# Minibinder mutants against Diabrotica multidrug resistance-associated protein 4-like

Target sequence: MRFANFTLITIAHRLQTIMQTDKVLLMDNGYLVECDHPYRLILKRGKFYDLVQQTGDATAAHLEDMAYKHFTQHHS

Starting binder sequence: SPSVKIAVVVPMRGGKKLPVVLEPEPEEKISEEELERIIEEIKEISRELLKEYGDSEEFRKEFMRKLRELARKYNLRVEEPKQ

Structure prediction before any mutation:
């Protein structure tokens, strides 16, 4: 169904943009639950990591690589 | 100094969590001091609205409205999920 595929593509595209940011503020139940660079959040394997994994193994690996490259280019 | 982009990930209607991205306008720069101030304002907005509305749909609607106001204050673009 294109509706289901469209949702997955939209989430992956937005996550690609997030991976190129410096701070991700993850809000849940009205609280700030995570606040860090996306690569560090992926390494913590918390709620942001779970969101990334929802895109599927191949896409999640690509997103992590994007976050890693951004992190290394801007942090050393 | 380089521009700093902030992604705010908010619960959406239907239980999905799609990001709202706050970023400066082209050629605009955000200092580290401004970034910390923005983060603290977002935390304060959340806490104040949680006191008034709890974890509710009213909270989510007001939180998004306040994020848009904050974005205007700091001359930030807001990328929201489509429908």
């Amino acid at each position: 169904m294109r509706f289901a595929n469209f949702t997955l593509i939209t989430i992956a595209h937005r996550l690609q943009t997030i991976m190129q940011t410096d701070k991700v503020l993850l809000m849940d139940n009205g609280y700030l639950v995570e606040c860090d660079h996306p690569y560090r959040l992926i390494l913590k394997r918390g709620k942001f990591y779970d969101l990334v994994q929802q895109t599927g193994d191949a896409t999640a690996a690509h997103l992590e690589d994007m976050a890693y490259k951004h992190f290394t280019q801007h942090h050393s | 100094s380089p521009s700093v982009k902030i992604a705010v990930v908010v619960p959406m209607r239907g239980g999905k969590k799609l990001p709202v991205v706050l970023e400066p306008e082209p050629e605009e720069k955000i200092s580290e001091e401004e970034l910390e101030r923005i983060i603290e304002e977002i935390k304060e907005i959340s806490r104040e609205l949680l006191k008034e509305y709890g974890d509710s749909e009213e909270f989510r609607k007001e939180f998004m409205r306040k994020l848009r106001e904050l974005a205007r204050k700091y001359n930030l673009r807001v990328e929201e999920p489509k429908q």

All structures and binding changes described here were predicted by a computational model, and none was observed experimentally.

## The second strand and a loop

Mutant 1 carried K17L, in the binder's second strand, where the lysine only grazed target D28. Per the model, K17L probably enhanced recognition of the target, and it became the baseline. The leucine packed against target L15 and L51, and its backbone hydrogen-bonded to target R14. Binder V9 and V21 also gained contacts with target I18 and T21, respectively. A nonpolar side chain likely suited this leucine-lined patch better than a charged one.

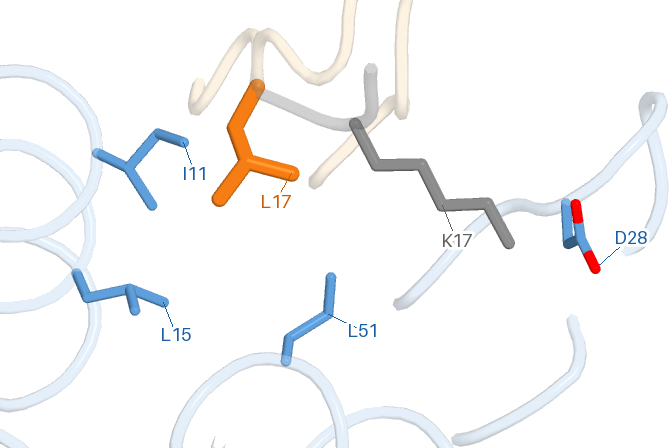
K17L with target I11, L15, D28 and L51, showing the old side chain in gray, the new one in orange and the target's residues in blue. The close-ups each come from a single predicted structure, whose polar contacts are dashed; some don't hold up in repeat predictions, and the text doesn't count them.

Mutant 2 carried D55L, in a binder loop where the aspartate rested against target N29. Given D55L, the binder was expected to bind about as before, and the baseline stayed. The leucine made only marginal contact with target N29, which suggested that the original packing had contributed little.

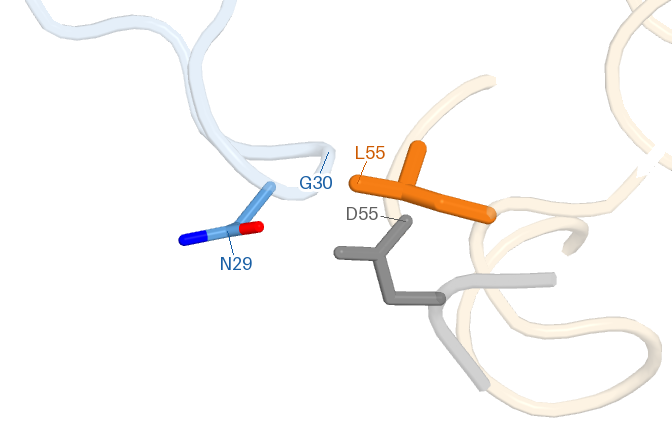
D55L with target N29 and G30.

Mutant 3 carried P19V, replacing a second-strand proline that lay against target R14 and I18. This variant was predicted to bind far more tightly than the baseline, and P19V was carried forward with K17L. The valine touched the same residues. Elsewhere, binder I6 met target L25 and binder P81 met target T17, while binder S46 lost its hydrogen bond to target G30. The local contacts did not explain so large a gain. Valine favors strands and has the backbone NH that proline lacks, so it may have steadied the binder's sheet.

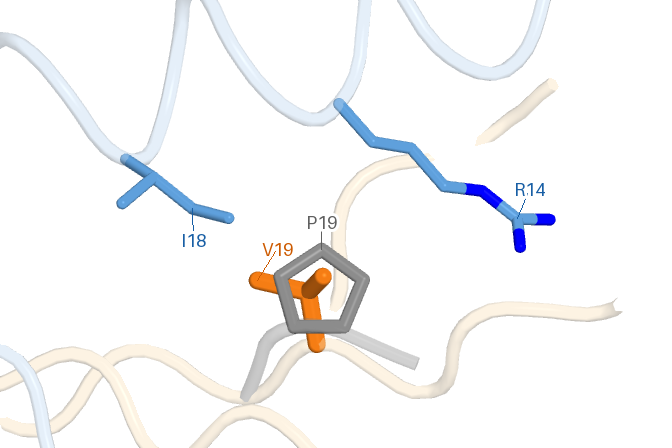
P19V with target R14 and I18.

## The sheet and the first helix

Mutant 4 combined I6D and G15W. Binder I6, in the first strand, had packed against target L25, and binder G15, in the second, had just brushed target F3. The pair greatly weakened predicted binding and was dropped. The model could not place this binder reliably, so its contacts were unknown. A charge beside target L25 or a bulky ring in place of glycine could each have been disruptive, and their effects could not be separated.

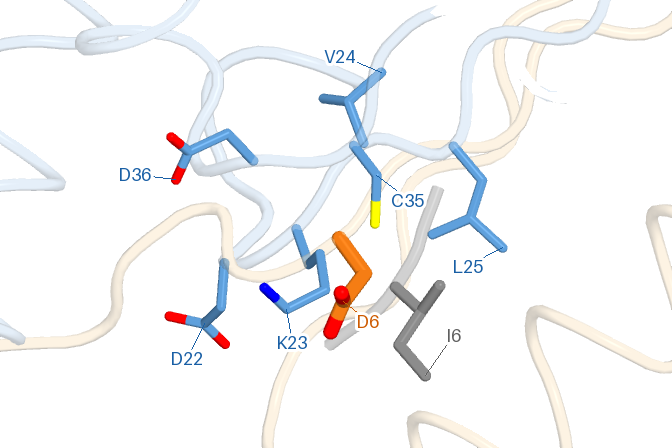
I6D, with the mutant laid onto the earlier design's pose, beside target D22, K23, V24, L25, C35 and D36.

Mutant 5 carried R47A, in the binder's first helix, where the arginine lightly touched target G30 and Y31. For this binder, modelled association was disfavored relative to the baseline, so R47 stayed. The alanine kept only a faint contact with target G30, and binder P81 came off target T17. These small changes did not clearly explain the loss, though the long side chain may have helped seat the helix against the target's loop.

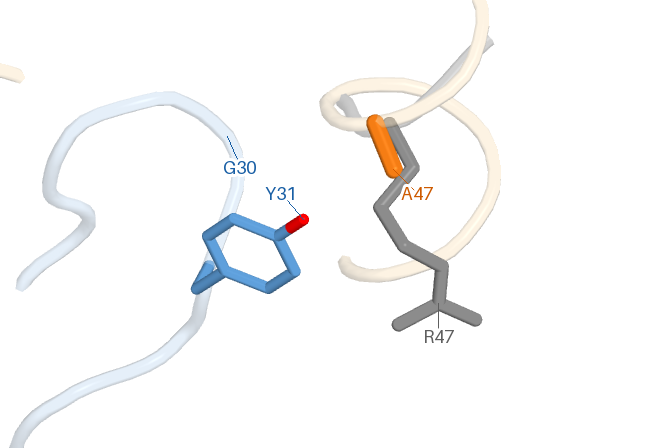
R47A with target G30 and Y31.

Mutant 6 carried A7Y, in the binder's first strand. The alanine sat against target I18 and T21, and its backbone hydrogen-bonded to the backbones of target K23 and L25. Status of A7Y: predicted affinity greatly diminished, baseline unchanged. The tyrosine kept those contacts and reached target T17. However, binder K5 lost its hydrogen bonds to target D22 and traded packing with target T21 for a hydrogen bond. The ring probably crowded the junction where the binder's strand paired with the target's.

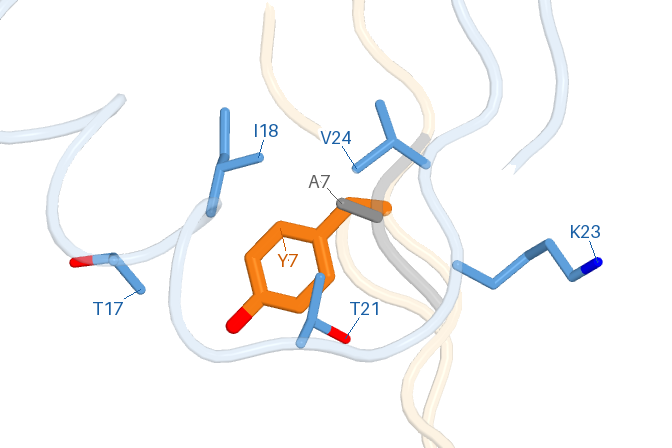
A7Y with target T17, I18, T21, K23 and V24.

## Around target R14

Mutant 7 carried L17F. In the baseline, binder L17 contacted target L51 and made a backbone hydrogen bond to target R14. Per the model, L17F probably impaired recognition, and it was not kept. The ring lay against target I11, R14 and L15, without the hydrogen bond or the L51 contact, and binder P81 left target T17. In this background, the larger side chain apparently could not sit as leucine had.

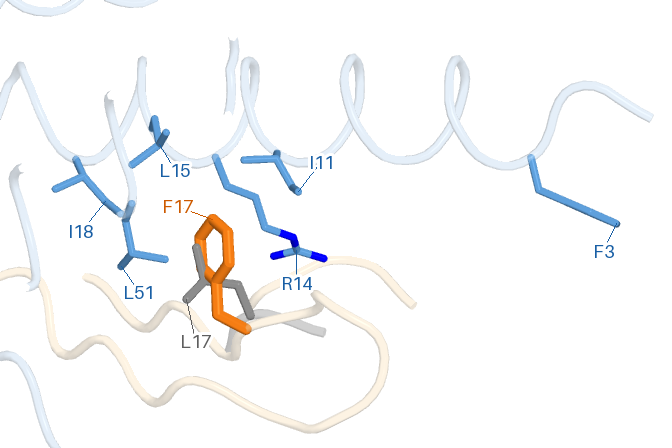
L17F with target F3, I11, R14, L15, I18 and L51.

Mutant 8 carried Q83E, at the binder's C-terminus, where the glutamine skimmed target T10 and R14. With Q83E, the binder was expected to bind much the same, and the baseline stood. The glutamate found no lasting partner, and binder P81 shifted from target T17 to R14. The chain end was probably too mobile for the new negative charge to pair with that arginine.

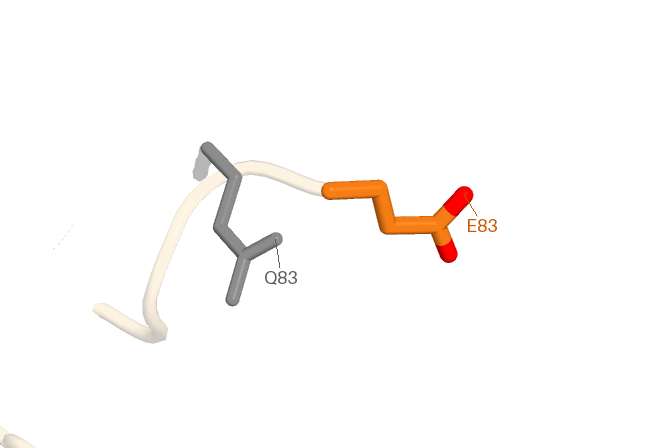
Q83E, with the old binder laid onto the new pose and no target residue close enough to be drawn.

Mutant 9 combined G15E and L17K in the second strand. The glycine had scarcely reached target F3, while the leucine had engaged target L51 and R14. This variant was predicted to bind far less tightly than the baseline and was set aside. The glutamate packed against target F3 and the lysine kept both of leucine's contacts, but binder I6 lost target L25. Both mutations put charge against nonpolar residues, which likely carried a cost in shedding water. Mutant 1 made the lysine a suspect, although neither mutation was isolated here.

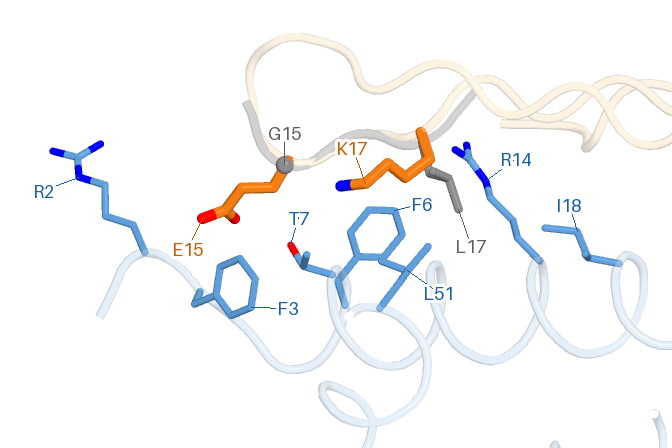
L17K and G15E with target R2, F3, F6, T7, R14, I18 and L51.

Mutant 10 carried L17N, replacing the leucine that met target L51 and R14. L17N sharply weakened computed binding, and leucine stayed. The asparagine retained the backbone hydrogen bond to target R14 but touched target I11 instead of L51. Binder R47 also gained a hydrogen bond to target Y31. These bonds apparently could not make up for a short, polar side chain on a hydrophobic patch.

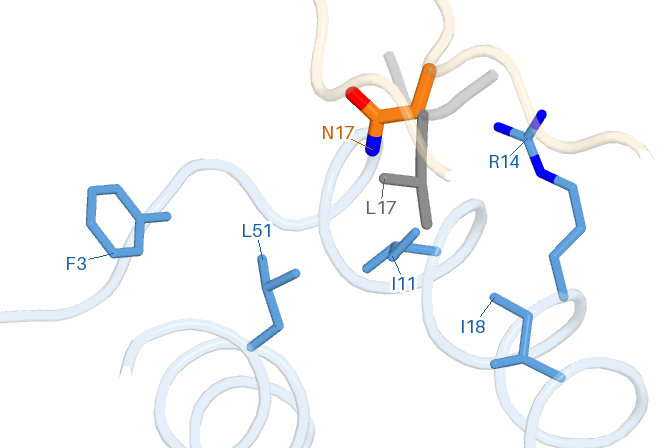
L17N with target F3, I11, R14, I18 and L51.

Mutant 11 combined L17K and P81I. The leucine had contacted target L51 and R14, and the proline, in the binder's terminal loop, had leaned on target T17. For this binder, predicted association was strongly disfavored, and the baseline was unchanged. The lysine preserved leucine's contacts, and the isoleucine touched target R14 and T17. Along the first strand, however, binder I6, V9 and P11 lost their packing with target L25, I18 and L26, respectively. Lysine was the likelier cause given mutants 1 and 9, but P81I was not tested alone.

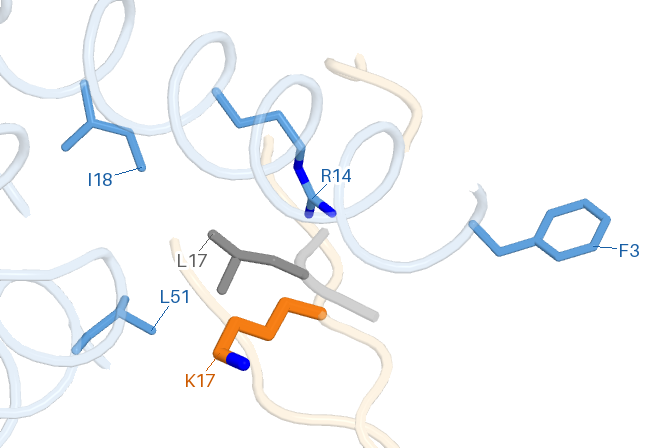
L17K with target F3, R14, I18 and L51.

## The paired strands

Mutant 12 carried A7Q, at the alanine that faced target I18 and T21 and paired with target K23 and L25. Status of A7Q: modelled affinity much diminished, mutation not kept. The glutamine held the same contacts, but binder K5 lost its backbone pairing with target D22, and binder L17 lost its hydrogen bond to target R14. Even a flexible side chain seemed to need more room than the site offered.

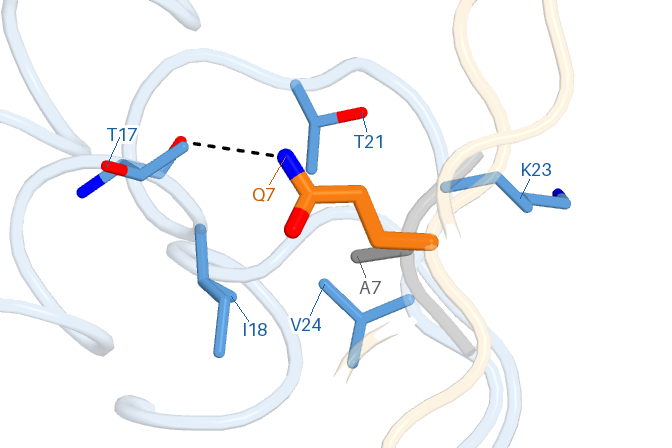
A7Q with target T17, I18, T21, K23 and V24.

Mutant 13 carried A7I, placing a branched, nonpolar residue where alanine had met target I18 and T21. Per the model, A7I probably impaired recognition severely, and alanine stayed. The binder shifted on the target. The isoleucine kept the backbone pairing and target T21 but lost target I18, and binder K5 again lost its pairing with target D22. This pointed to size, more than polarity, as the difficulty.

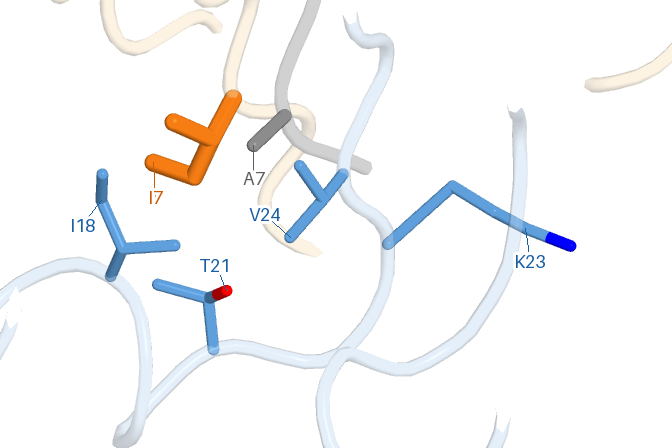
A7I with target I18, T21, K23 and V24.

## The target's N29 loop and the binder's sheet

Mutant 14 combined L50Y and P81I. Binder L50, in the first helix, had lain against target N29 and G30, and binder P81 against target T17. Given both mutations, the binder was expected to bind better, and it became the baseline. The tyrosine kept leucine's contacts and added a hydrogen bond to target N29, while the isoleucine spanned target R14 and T17. Binder S46 and R47 gained hydrogen bonds to the backbone of target G30, though binder V21 lost target T21. Tyrosine may have suited the polar loop, and isoleucine the nonpolar stem of target R14, but neither could be credited separately.

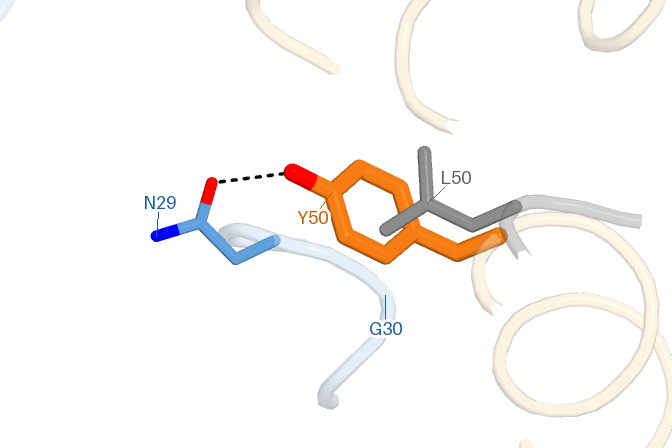
L50Y with target N29 and G30.

Mutant 15 carried L17F on this baseline, where the leucine touched target F6 and L51 and hydrogen-bonded through its backbone to target R14. The variant was predicted to bind about as tightly as the baseline, which stayed. The phenylalanine packed against target I11 and L51 and kept the hydrogen bond. The contrast with mutant 7 suggested that the ring was tolerated when the contacts with target L51 and R14 were preserved in this form.

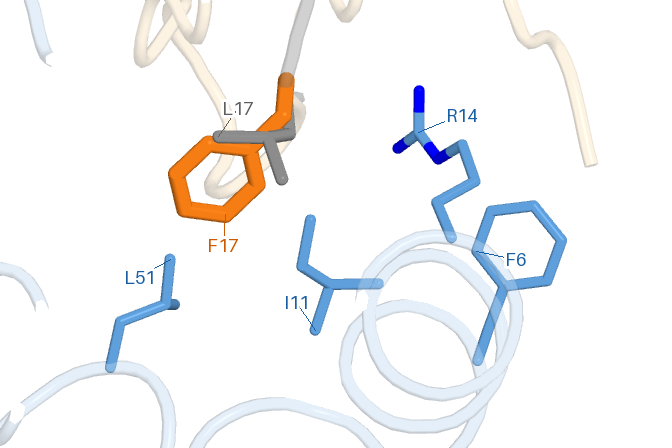
L17F with target F6, I11, R14 and L51.

Mutant 16 carried A7I on the same baseline, with the alanine still against target I18 and T21. A7I greatly weakened predicted binding and was dropped. The isoleucine kept all of alanine's contacts and added target V24. Binder V8 gained target L25 and M27, while binder I81 lost target T17. The contacts alone did not explain the result, but strain from fitting a larger residue was plausible.

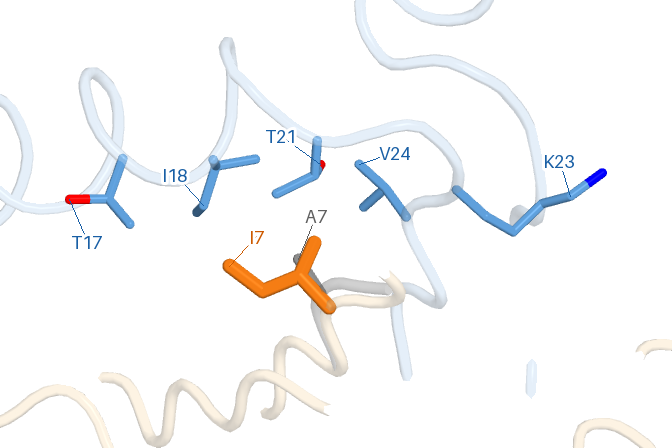
A7I with target T17, I18, T21, K23 and V24.

Mutant 17 combined A7R and L17M. The alanine had packed against target I18 and T21, and the leucine against target F6 and L51. For this binder, computed association was heavily disfavored, and neither mutation was kept. The arginine retained alanine's contacts, and the methionine touched target I11 and L51 while keeping the backbone bond to target R14. Contacts again offered little explanation. Crowding by arginine would fit the other mutants at binder position 7, though a contribution from methionine could not be excluded.

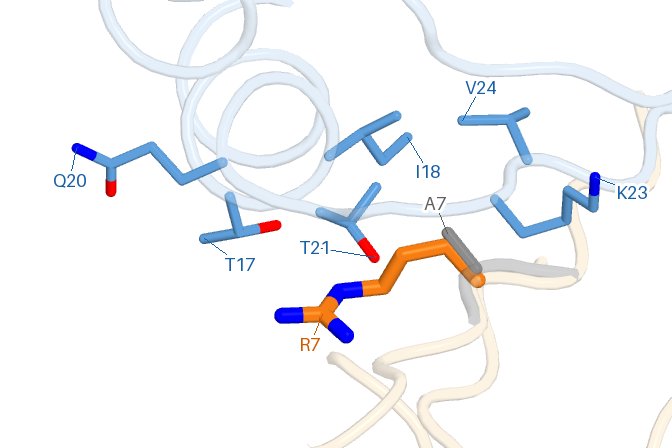
A7R with target T17, I18, Q20, T21, K23 and V24.

## The whole interface

The best design was mutant 14, carrying K17L, P19V, L50Y and P81I. It was predicted to bind far better than the starting binder, and its interface was modelled with confidence.

Final binder sequence: SPSVKIAVVVPMRGGKLLVVVLEPEPEEKISEEELERIIEEIKEISRELYKEYGDSEEFRKEFMRKLRELARKYNLRVEEIKQ

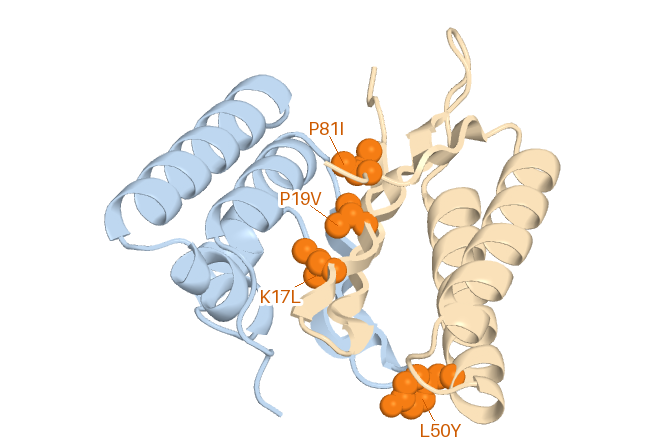
The final complex, with the target in pale blue, the binder in pale orange and the side chains that differ from the start as orange spheres.

The predictions favored a binder that extended the target's sheet, with the backbones of binder K5, A7 and V9 pairing along target D22 to M27. Nonpolar side chains flanked this seam: binder I6, I39 and I42 covered target L25, and binder V9 and P11 met target L26. Binder position 7 favored a small side chain, as every larger replacement for alanine fared far worse, even when it added contacts.

On one side of the seam, the predictions favored a hydrophobic residue at binder position 17, facing target L51, with leucine more dependable than phenylalanine. They strongly preferred valine to proline at binder position 19, against target R14 and I18. On the other side, they favored arginine over alanine at binder position 47, beside target G30 and Y31. Binder Y50 at target N29 and binder I81 at target R14 and T17 were supported only as a pair.

Above all, the predictions favored avoiding bulk at binder position 7, charged or short polar residues at 17, and proline at 19.